Designing an antibody Fv against an RNA polymerase sigma-70 region 2 domain-containing protein from Bacillaceae

Target sequence: MKINKQQLYDIITAKDQSAFELFYDQYEVFLYQTVRCQVSTTEEAERILEDTLKSLWNDPSLLNTFKESRLSLLLAKIIYSILFNPLEKMS

Starting design, numbered sequentially along each chain: VH: QVQLQESGPGLVKPSETLSLTCTVSGFSDDDSEDSWIRQPPGKGLEWIGYIEDEDSTGFHSPLKSRVTISVDTSKNQFSLKLSSVTAADTAVYYCAKEEEDDDDEHPDFANNEYWGQGTLVTVSS VL: DIQMTQSPSSLSASVGDRVTITCRASENVLGYVAWYQQKQGKAPKLLLYAADRLADGVPSRFSGSGSGTDYTLTISSLQPEDFATYFCQHYLFTPHTFGQGTKLEIK

Folding the sequences together gives this model.
Amino acid sequence: MKINKQQLYDIITAKDQSAFELFYDQYEVFLYQTVRCQVSTTEEAERILEDTLKSLWNDPSLLNTFKESRLSLLLAKIIYSILFNPLEKMS
Amino acid sequence: QVQLQESGPGLVKPSETLSLTCTVSGFSDDDSEDSWIRQPPGKGLEWIGYIEDEDSTGFHSPLKSRVTISVDTSKNQFSLKLSSVTAADTAVYYCAKEEEDDDDEHPDFANNEYWGQGTLVTVSS
Amino acid sequence: DIQMTQSPSSLSASVGDRVTITCRASENVLGYVAWYQQKQGKAPKLLLYAADRLADGVPSRFSGSGSGTDYTLTISSLQPEDFATYFCQHYLFTPHTFGQGTKLEIK
């Protein structure tokens, strides 16, 4: 069963690194493909993905940036804001 | 097999509230989105809104102030209320649902995978 | 709100033709595009989601492609049962806006 939004929030809040790695293993292909289609190089895609994951780890309130309960779509929206409009909210 | 059925009055007077219910059968998943879409006769599809749970909703911006979507999981139903209707709200109304199980191995998901048959609601004095 | 502009509005084609319908989003939708087929008097039917993923039970002659703002639906060899109206929809952010539709007529 894949990790949902509330579970990820709890994992990050508790700083549970092992559980966060499980989250990454479950979502890695999806996250990478979401970013990769939007940038020119593999290296840029990996950088953006790494920055996104670091931001989530440092600030679990990012999971509340959008009113979205499905984690995959929420993560896509967060990636969108990082790629195109890091200072403005999108709903 | 998932089946959706719209029900509600087919005739609504101007300024009143349009109220529809979608009954879902053959379904065991609570993680899906429940949507309402409408189609004025001879015209295109217009997304009205969705609800995933009581706190996760979205609506078509021009309708947002008039639309309420709610879920009754005990009856396997979700509902649409559209207040202050006019003739412009005459349309076939569809309920729709997507089912993505928690056991899905990748996070790609469909949108509006299952549809009801549609019900015509006419707004007329 | 993100708008979907669908092209063409209508087209006529013969059985066996390759048909392409396009949809342009007013903003990047990250591939969250669905395509629907609607036959007269019926509810829409999902054909494709996530830009290029085929829905269950949909014939392999249907395919999708695109990224960013530009998306396409292709029917590789048109069949008589493909006479219908086709809609695109984005579903990244709300509202989940539909394109205005493309009516496909079989010659």

All structures and binding changes here are a computer model's predictions, not measurements.

1. With arginine in place of VH Ser56 and glutamate in place of VL Asn28, is predicted affinity enhanced? No, it is greatly diminished, and the model cannot place the candidate reliably. Ser56 only grazes target Lys67, Glu68 and Ser69, whereas Asn28 hydrogen-bonds to target Gln38 and rests against Phe84. Disturbing that fit may be costly, though either change could be responsible.

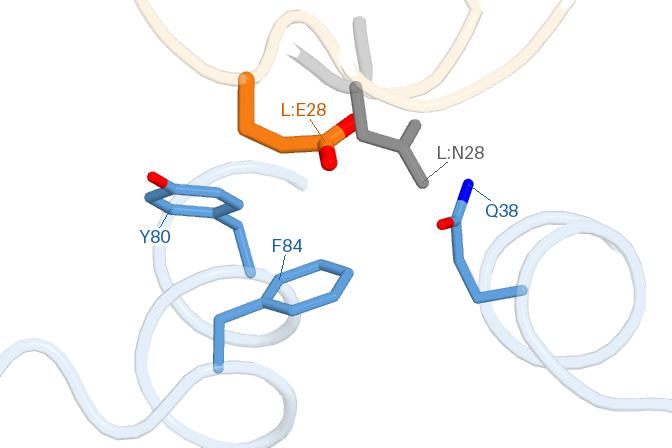
Glutamate (orange, new) in place of VL Asn28 (gray, old), with target Gln38, Tyr80 and Phe84 (blue). These views use one predicted model apiece and draw its polar contacts as dashes; the description keeps to bonds found in a majority of the models.

2. Is a candidate with isoleucine in place of VH Glu98, asparagine in place of VH Asp108 and serine in place of VL Phe93 expected to bind worse? Yes, far worse, with no dependable pose. Asp108 merely brushes target Phe30. Isoleucine, however, cannot keep Glu98's salt bridge to target Arg70, and serine is too small to replace Phe93 against target Phe66, Lys77, Tyr80 and Met90.

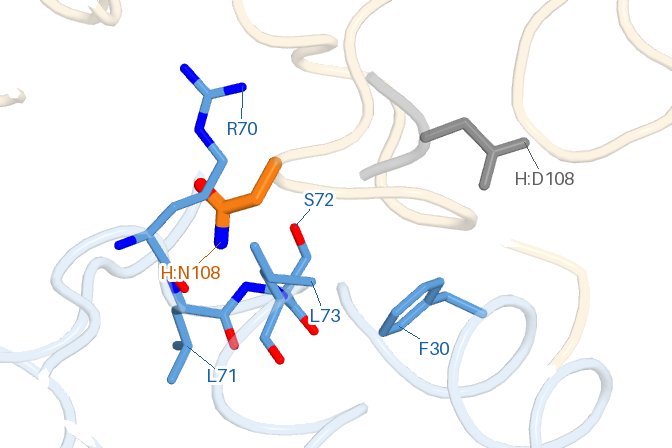
Asparagine in place of VH Asp108, overlaid on the earlier pose, near target Phe30, Arg70 and Ser72.

3. Would valine in place of both VH Ser56 and VH Glu100 improve the binder? Probably not; predicted binding looks unchanged. Both original contacts are faint. Val56 still skims target Lys67, Val100 loses touch with target Arg70, and VH Asp102 gains a salt bridge to target Lys2. The starting sequence remains the working design.

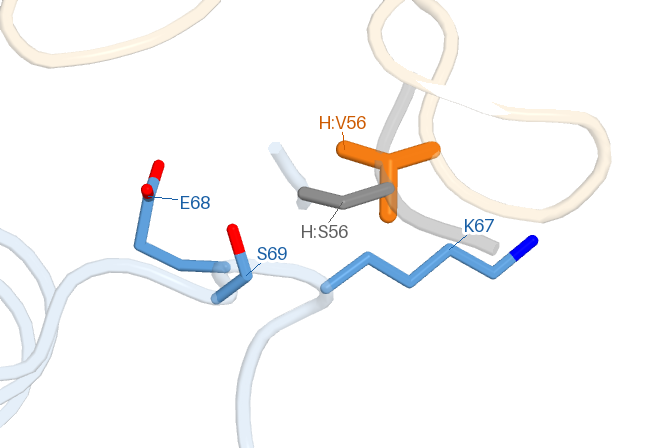
Valine in place of VH Ser56, with target Lys67, Glu68 and Ser69.

4. What do tyrosine in place of VH Glu33, aspartate in place of VH Glu98 and serine in place of VH Asp101 do to binding? They strengthen it in the model. Glu33 puts a negative charge beside target Glu68; tyrosine instead hydrogen-bonds to it and lies against target Arg70. The shorter Asp98 keeps the Arg70 salt bridge, and position 101 makes no lasting contact either way. Relieved repulsion is a plausible, untested explanation. All three changes enter the working design.

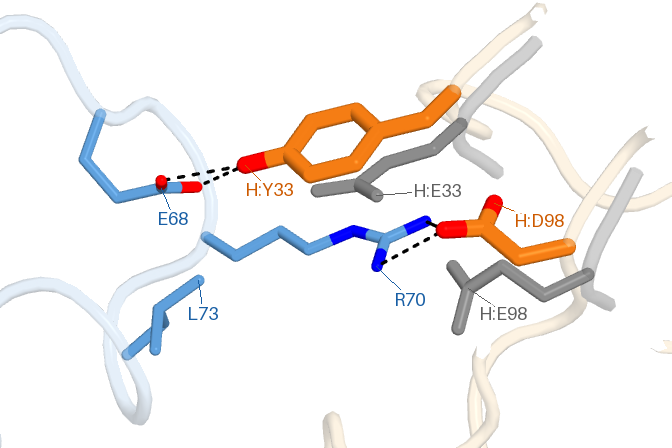
Tyrosine in place of VH Glu33 and aspartate in place of VH Glu98, with target Glu68 and Arg70.

5. Do lysine in place of VL Leu30 and asparagine in place of VL Leu92 enhance predicted affinity? No, it falls sharply, and the pose becomes uncertain. Both leucines lean on target Tyr80, with Leu30 also reaching Gln38 and Ala76. Charged or polar replacements probably suit this largely hydrophobic patch poorly.

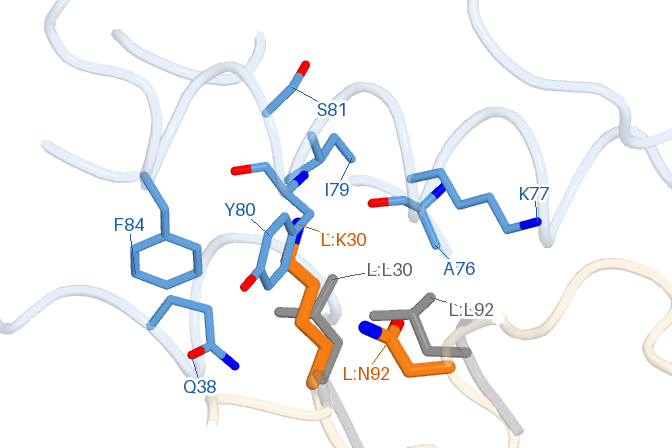
Lysine in place of VL Leu30 and asparagine in place of VL Leu92, overlaid on the earlier pose, with target Gln38, Ala76 and Tyr80.

6. Will glutamate in place of VH Asp55, tryptophan in place of VH His106 and asparagine in place of VL Leu30 worsen predicted binding? Yes, greatly, and no trustworthy pose emerges. Asp55 only grazes target Lys67, as His106 does target Phe30 and Gln33. Leu30 has the most packing to lose, although bulky tryptophan could also interfere.

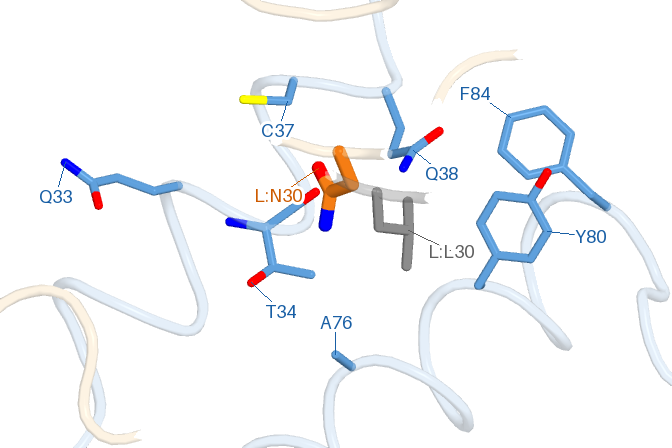
Asparagine in place of VL Leu30, with target Gln38, Ala76 and Tyr80.

7. Would asparagine in place of VL Leu30, with phenylalanine in place of VL Tyr91, make a better binder? Probably not; the prediction is far worse, again without a reliable pose. Tyr91 hardly meets target Leu73 and sheds only a hydroxyl. Every Leu30 replacement so far accompanies a steep decline, suggesting that its nonpolar packing matters, though none is tested alone.

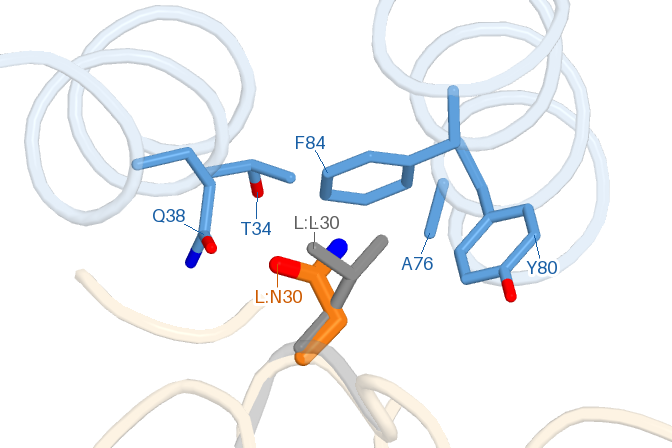
Asparagine in place of VL Leu30, overlaid on the earlier pose, with target Gln38, Ala76 and Tyr80.

8. What do tyrosine in place of VH Asp104 and isoleucine in place of VH Glu105 do? Nothing notable; predicted binding holds steady. Tyr104 trades a salt bridge with target Lys2 for backbone hydrogen bonds to Met1 and Lys2, plus packing against them and Gln26. Ile105 sits more loosely against target Val29, while VL Tyr32 gains contact with target Phe30. Gains and losses may cancel, and the working design stands.

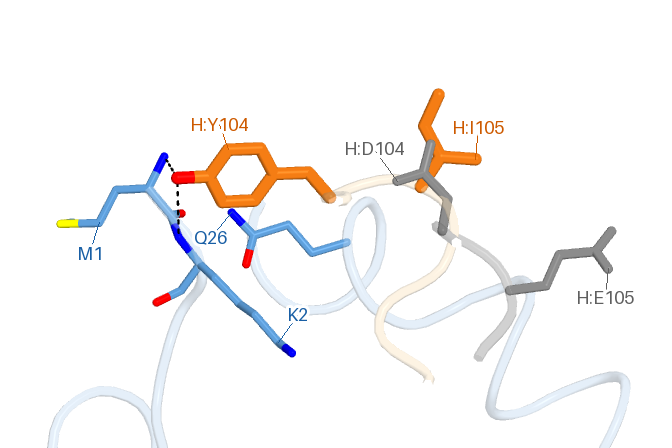
Tyrosine in place of VH Asp104 and isoleucine in place of VH Glu105, the old binder overlaid on the new pose, with target Met1, Lys2 and Gln26.

9. Do lysine in place of VH Glu99 and proline in place of VH Asp104 enhance affinity? Yes, the model predicts so. Position 99 has no steady contact before or after, and Pro104 gives up the salt bridge to target Lys2, just brushing Gln26. VH Glu52 no longer crowds the like-charged target Glu68 in this pose. These contacts hardly explain the gain; a stiffer, less acidic CDR-H3 loop might. Both changes are kept.

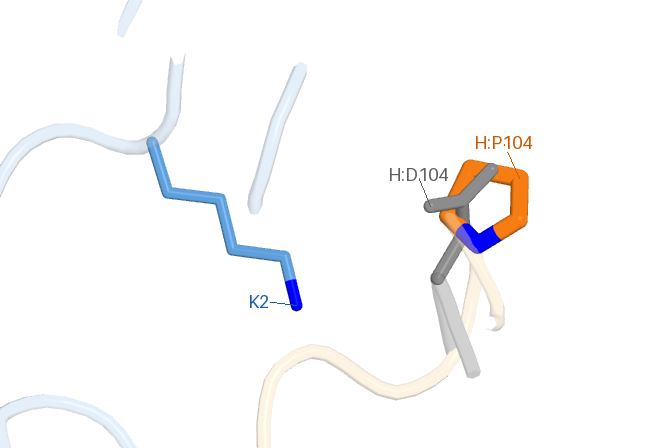
Proline in place of VH Asp104, with target Lys2.

10. Are glutamine in place of VH Asp31, phenylalanine in place of VH Asp98 and aspartate in place of VH Phe109 expected to worsen binding? Yes, by a wide margin. All three positions let go of target Arg70: the Asp98 salt bridge and Phe109 packing vanish, and position 31 grazes target Asn4 instead. VH Glu52 again approaches target Glu68. New packing between VH Pro107 and target Ser72 apparently cannot compensate.

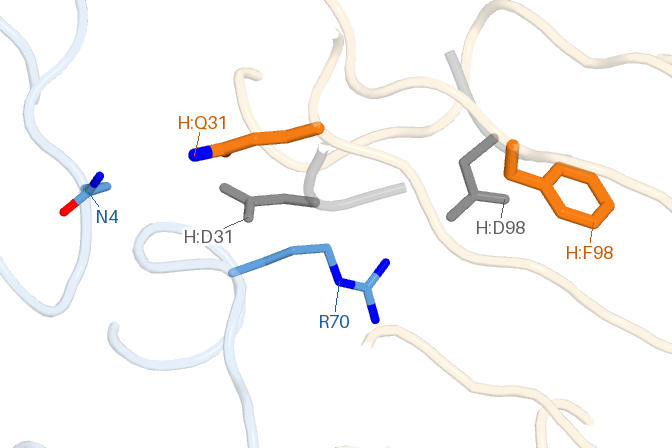
Glutamine in place of VH Asp31 and phenylalanine in place of VH Asp98, with target Asn4 and Arg70.

11. Would valine in place of VH Pro107 and asparagine in place of VL Leu92 help? Probably not; predicted binding is much weaker and the pose unresolved. Pro107 nestles against target Lys2, Tyr27 and Phe30, with a backbone hydrogen bond to Ser72. Valine lacks the ring that may hold this arrangement, and asparagine is a polar substitute for leucine against target Tyr80.

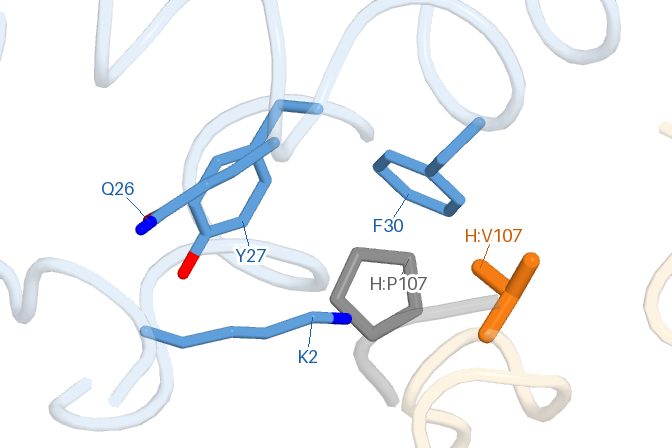
Valine in place of VH Pro107, with target Lys2, Tyr27 and Phe30.

12. What do tryptophan in place of VH Asp34 and tryptophan in place of VL Tyr32 do to binding? They are predicted to strengthen it. Tyr32 rests on target Leu73 and Ala76, and the broader tryptophan also covers Phe30 and Ser72. VH Glu100 now meets target Arg70, and VH Phe109 meets Leu73. Fuller coverage of this nonpolar surface likely helps, though VH position 34, without steady contact either way, could contribute indirectly. Both changes join the working design.

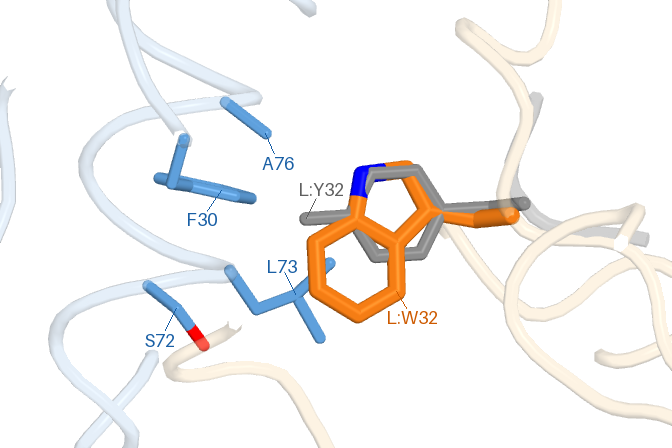
Tryptophan in place of VL Tyr32, with target Phe30, Ser72, Leu73 and Ala76.

13. Do glutamate in place of VH His106 and asparagine in place of VH Phe109 enhance predicted affinity? No, it is diminished. Glu106 turns a faint contact with target Lys2 into a backbone hydrogen bond, but VH Pro107 loses its packing there. Asn109 only skims target Arg70 and Leu73, where phenylalanine fits closely, so the missing ring may be the larger cost.

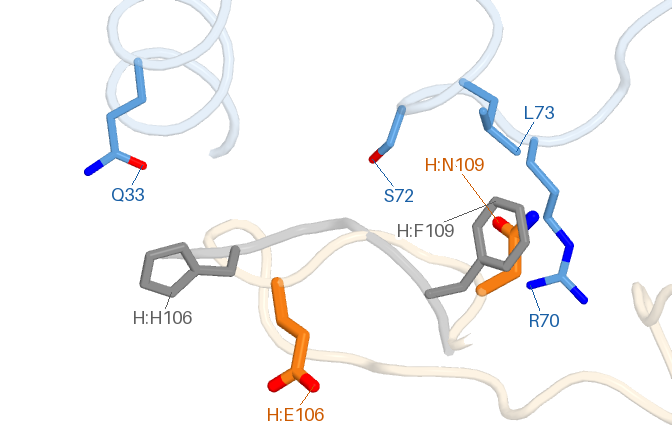
Glutamate in place of VH His106 and asparagine in place of VH Phe109, with target Gln33, Arg70 and Leu73.

14. Will glycine in place of VH Ala110 and alanine in place of VH Asn111 worsen binding? Yes, according to the model. Neither original residue holds the target, and Gly110 only brushes its Arg70. Yet VH Glu100 and Phe109 lose their packing, while VH Asp108 gains a salt bridge to target Lys2 and contact with Arg70. The changed positions may help shape the loop.

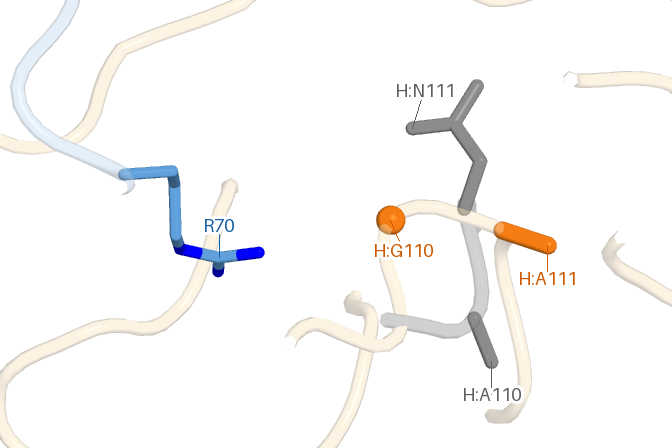
Glycine in place of VH Ala110 and alanine in place of VH Asn111, with target Arg70.

15. Would lysine in place of VH Glu52, serine in place of VH Asp98 and lysine in place of VL Leu92 improve matters? Probably not; the prediction is far worse, with no credible pose. Lys52 might complement target Glu68, but it replaces a hydrogen-bond partner of target Ser69. Serine cannot form the salt bridge to target Arg70, and Lys92 brings charge where leucine meets target Ala76 and Tyr80.

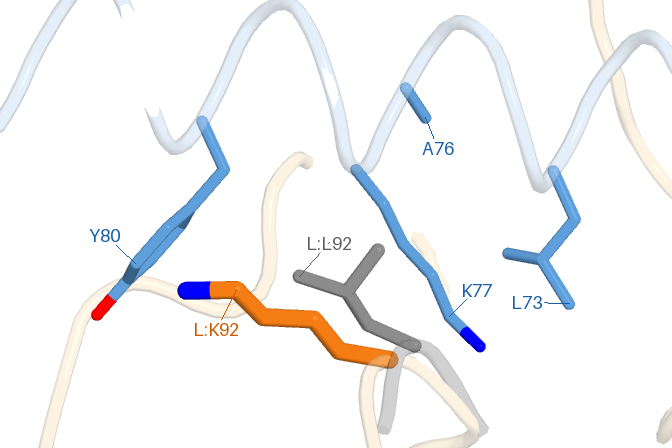
Lysine in place of VL Leu92, overlaid on the earlier pose, with target Ala76, Lys77 and Tyr80.

16. What do tyrosine in place of VH Gly58, tyrosine in place of VH His106 and glycine in place of VL Asn28 do? They weaken predicted binding. Tyr58 newly lies against target Lys67 and hydrogen-bonds to its backbone, Tyr106 gains a backbone hydrogen bond to target Lys2, and VH Tyr33 settles against target Glu68. However, glycine forfeits Asn28's hold on target Gln38 and Phe84, and VH Pro107 slips from Lys2. Those losses may outweigh the additions.

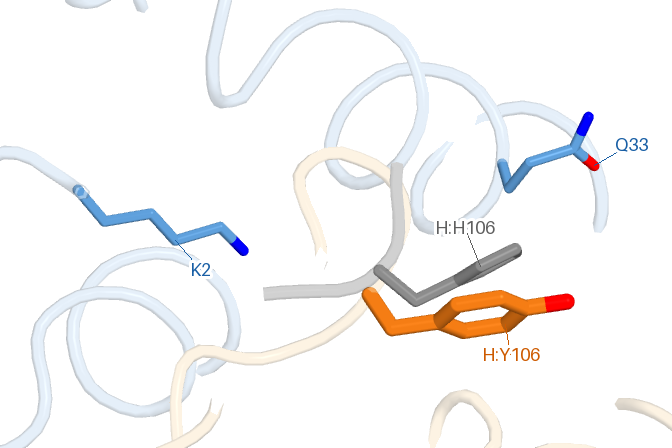
Tyrosine in place of VH His106, with target Lys2 and Gln33.

The best design is candidate 12, which carries VH Tyr33, Trp34, Asp98, Lys99, Ser101 and Pro104, plus VL Trp32. It is predicted to bind far better than the start, with a confidently modelled interface.

Final design: VH: QVQLQESGPGLVKPSETLSLTCTVSGFSDDDSYWSWIRQPPGKGLEWIGYIEDEDSTGFHSPLKSRVTISVDTSKNQFSLKLSSVTAADTAVYYCAKDKESDDPEHPDFANNEYWGQGTLVTVSS VL: DIQMTQSPSSLSASVGDRVTITCRASENVLGWVAWYQQKQGKAPKLLLYAADRLADGVPSRFSGSGSGTDYTLTISSLQPEDFATYFCQHYLFTPHTFGQGTKLEIK

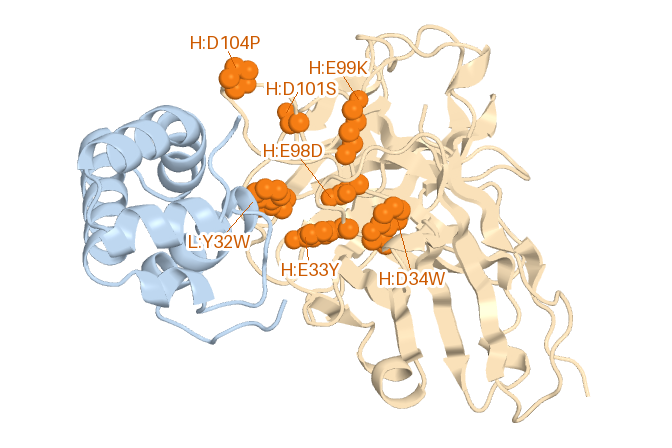
The whole final complex, target pale blue and binder pale orange, with side chains that differ from the start as orange spheres.

What does this target want? Although no change is tested alone, the predictions favor nonpolar coverage of its helices: VL Leu30, Leu92 and Phe93 around target Tyr80, a broad aromatic at VL 32 over target Phe30, Leu73 and Ala76, and proline at VH 107 against target Tyr27 and Phe30. Around target Arg70, they favor an acid at VH 98 and aromatics at VH 33 and 109, with Tyr33 also hydrogen-bonding to target Glu68. VL Asn28 supplies a neutral polar partner for target Gln38.

The predictions discourage polar or charged replacements at VL 30, 92 and 93 or VH 109, removing the acid at VH 98, and trimming VH 110 and 111 together. Extra contacts to target Lys2 or Lys67 appear to be poor compensation for disturbing this core.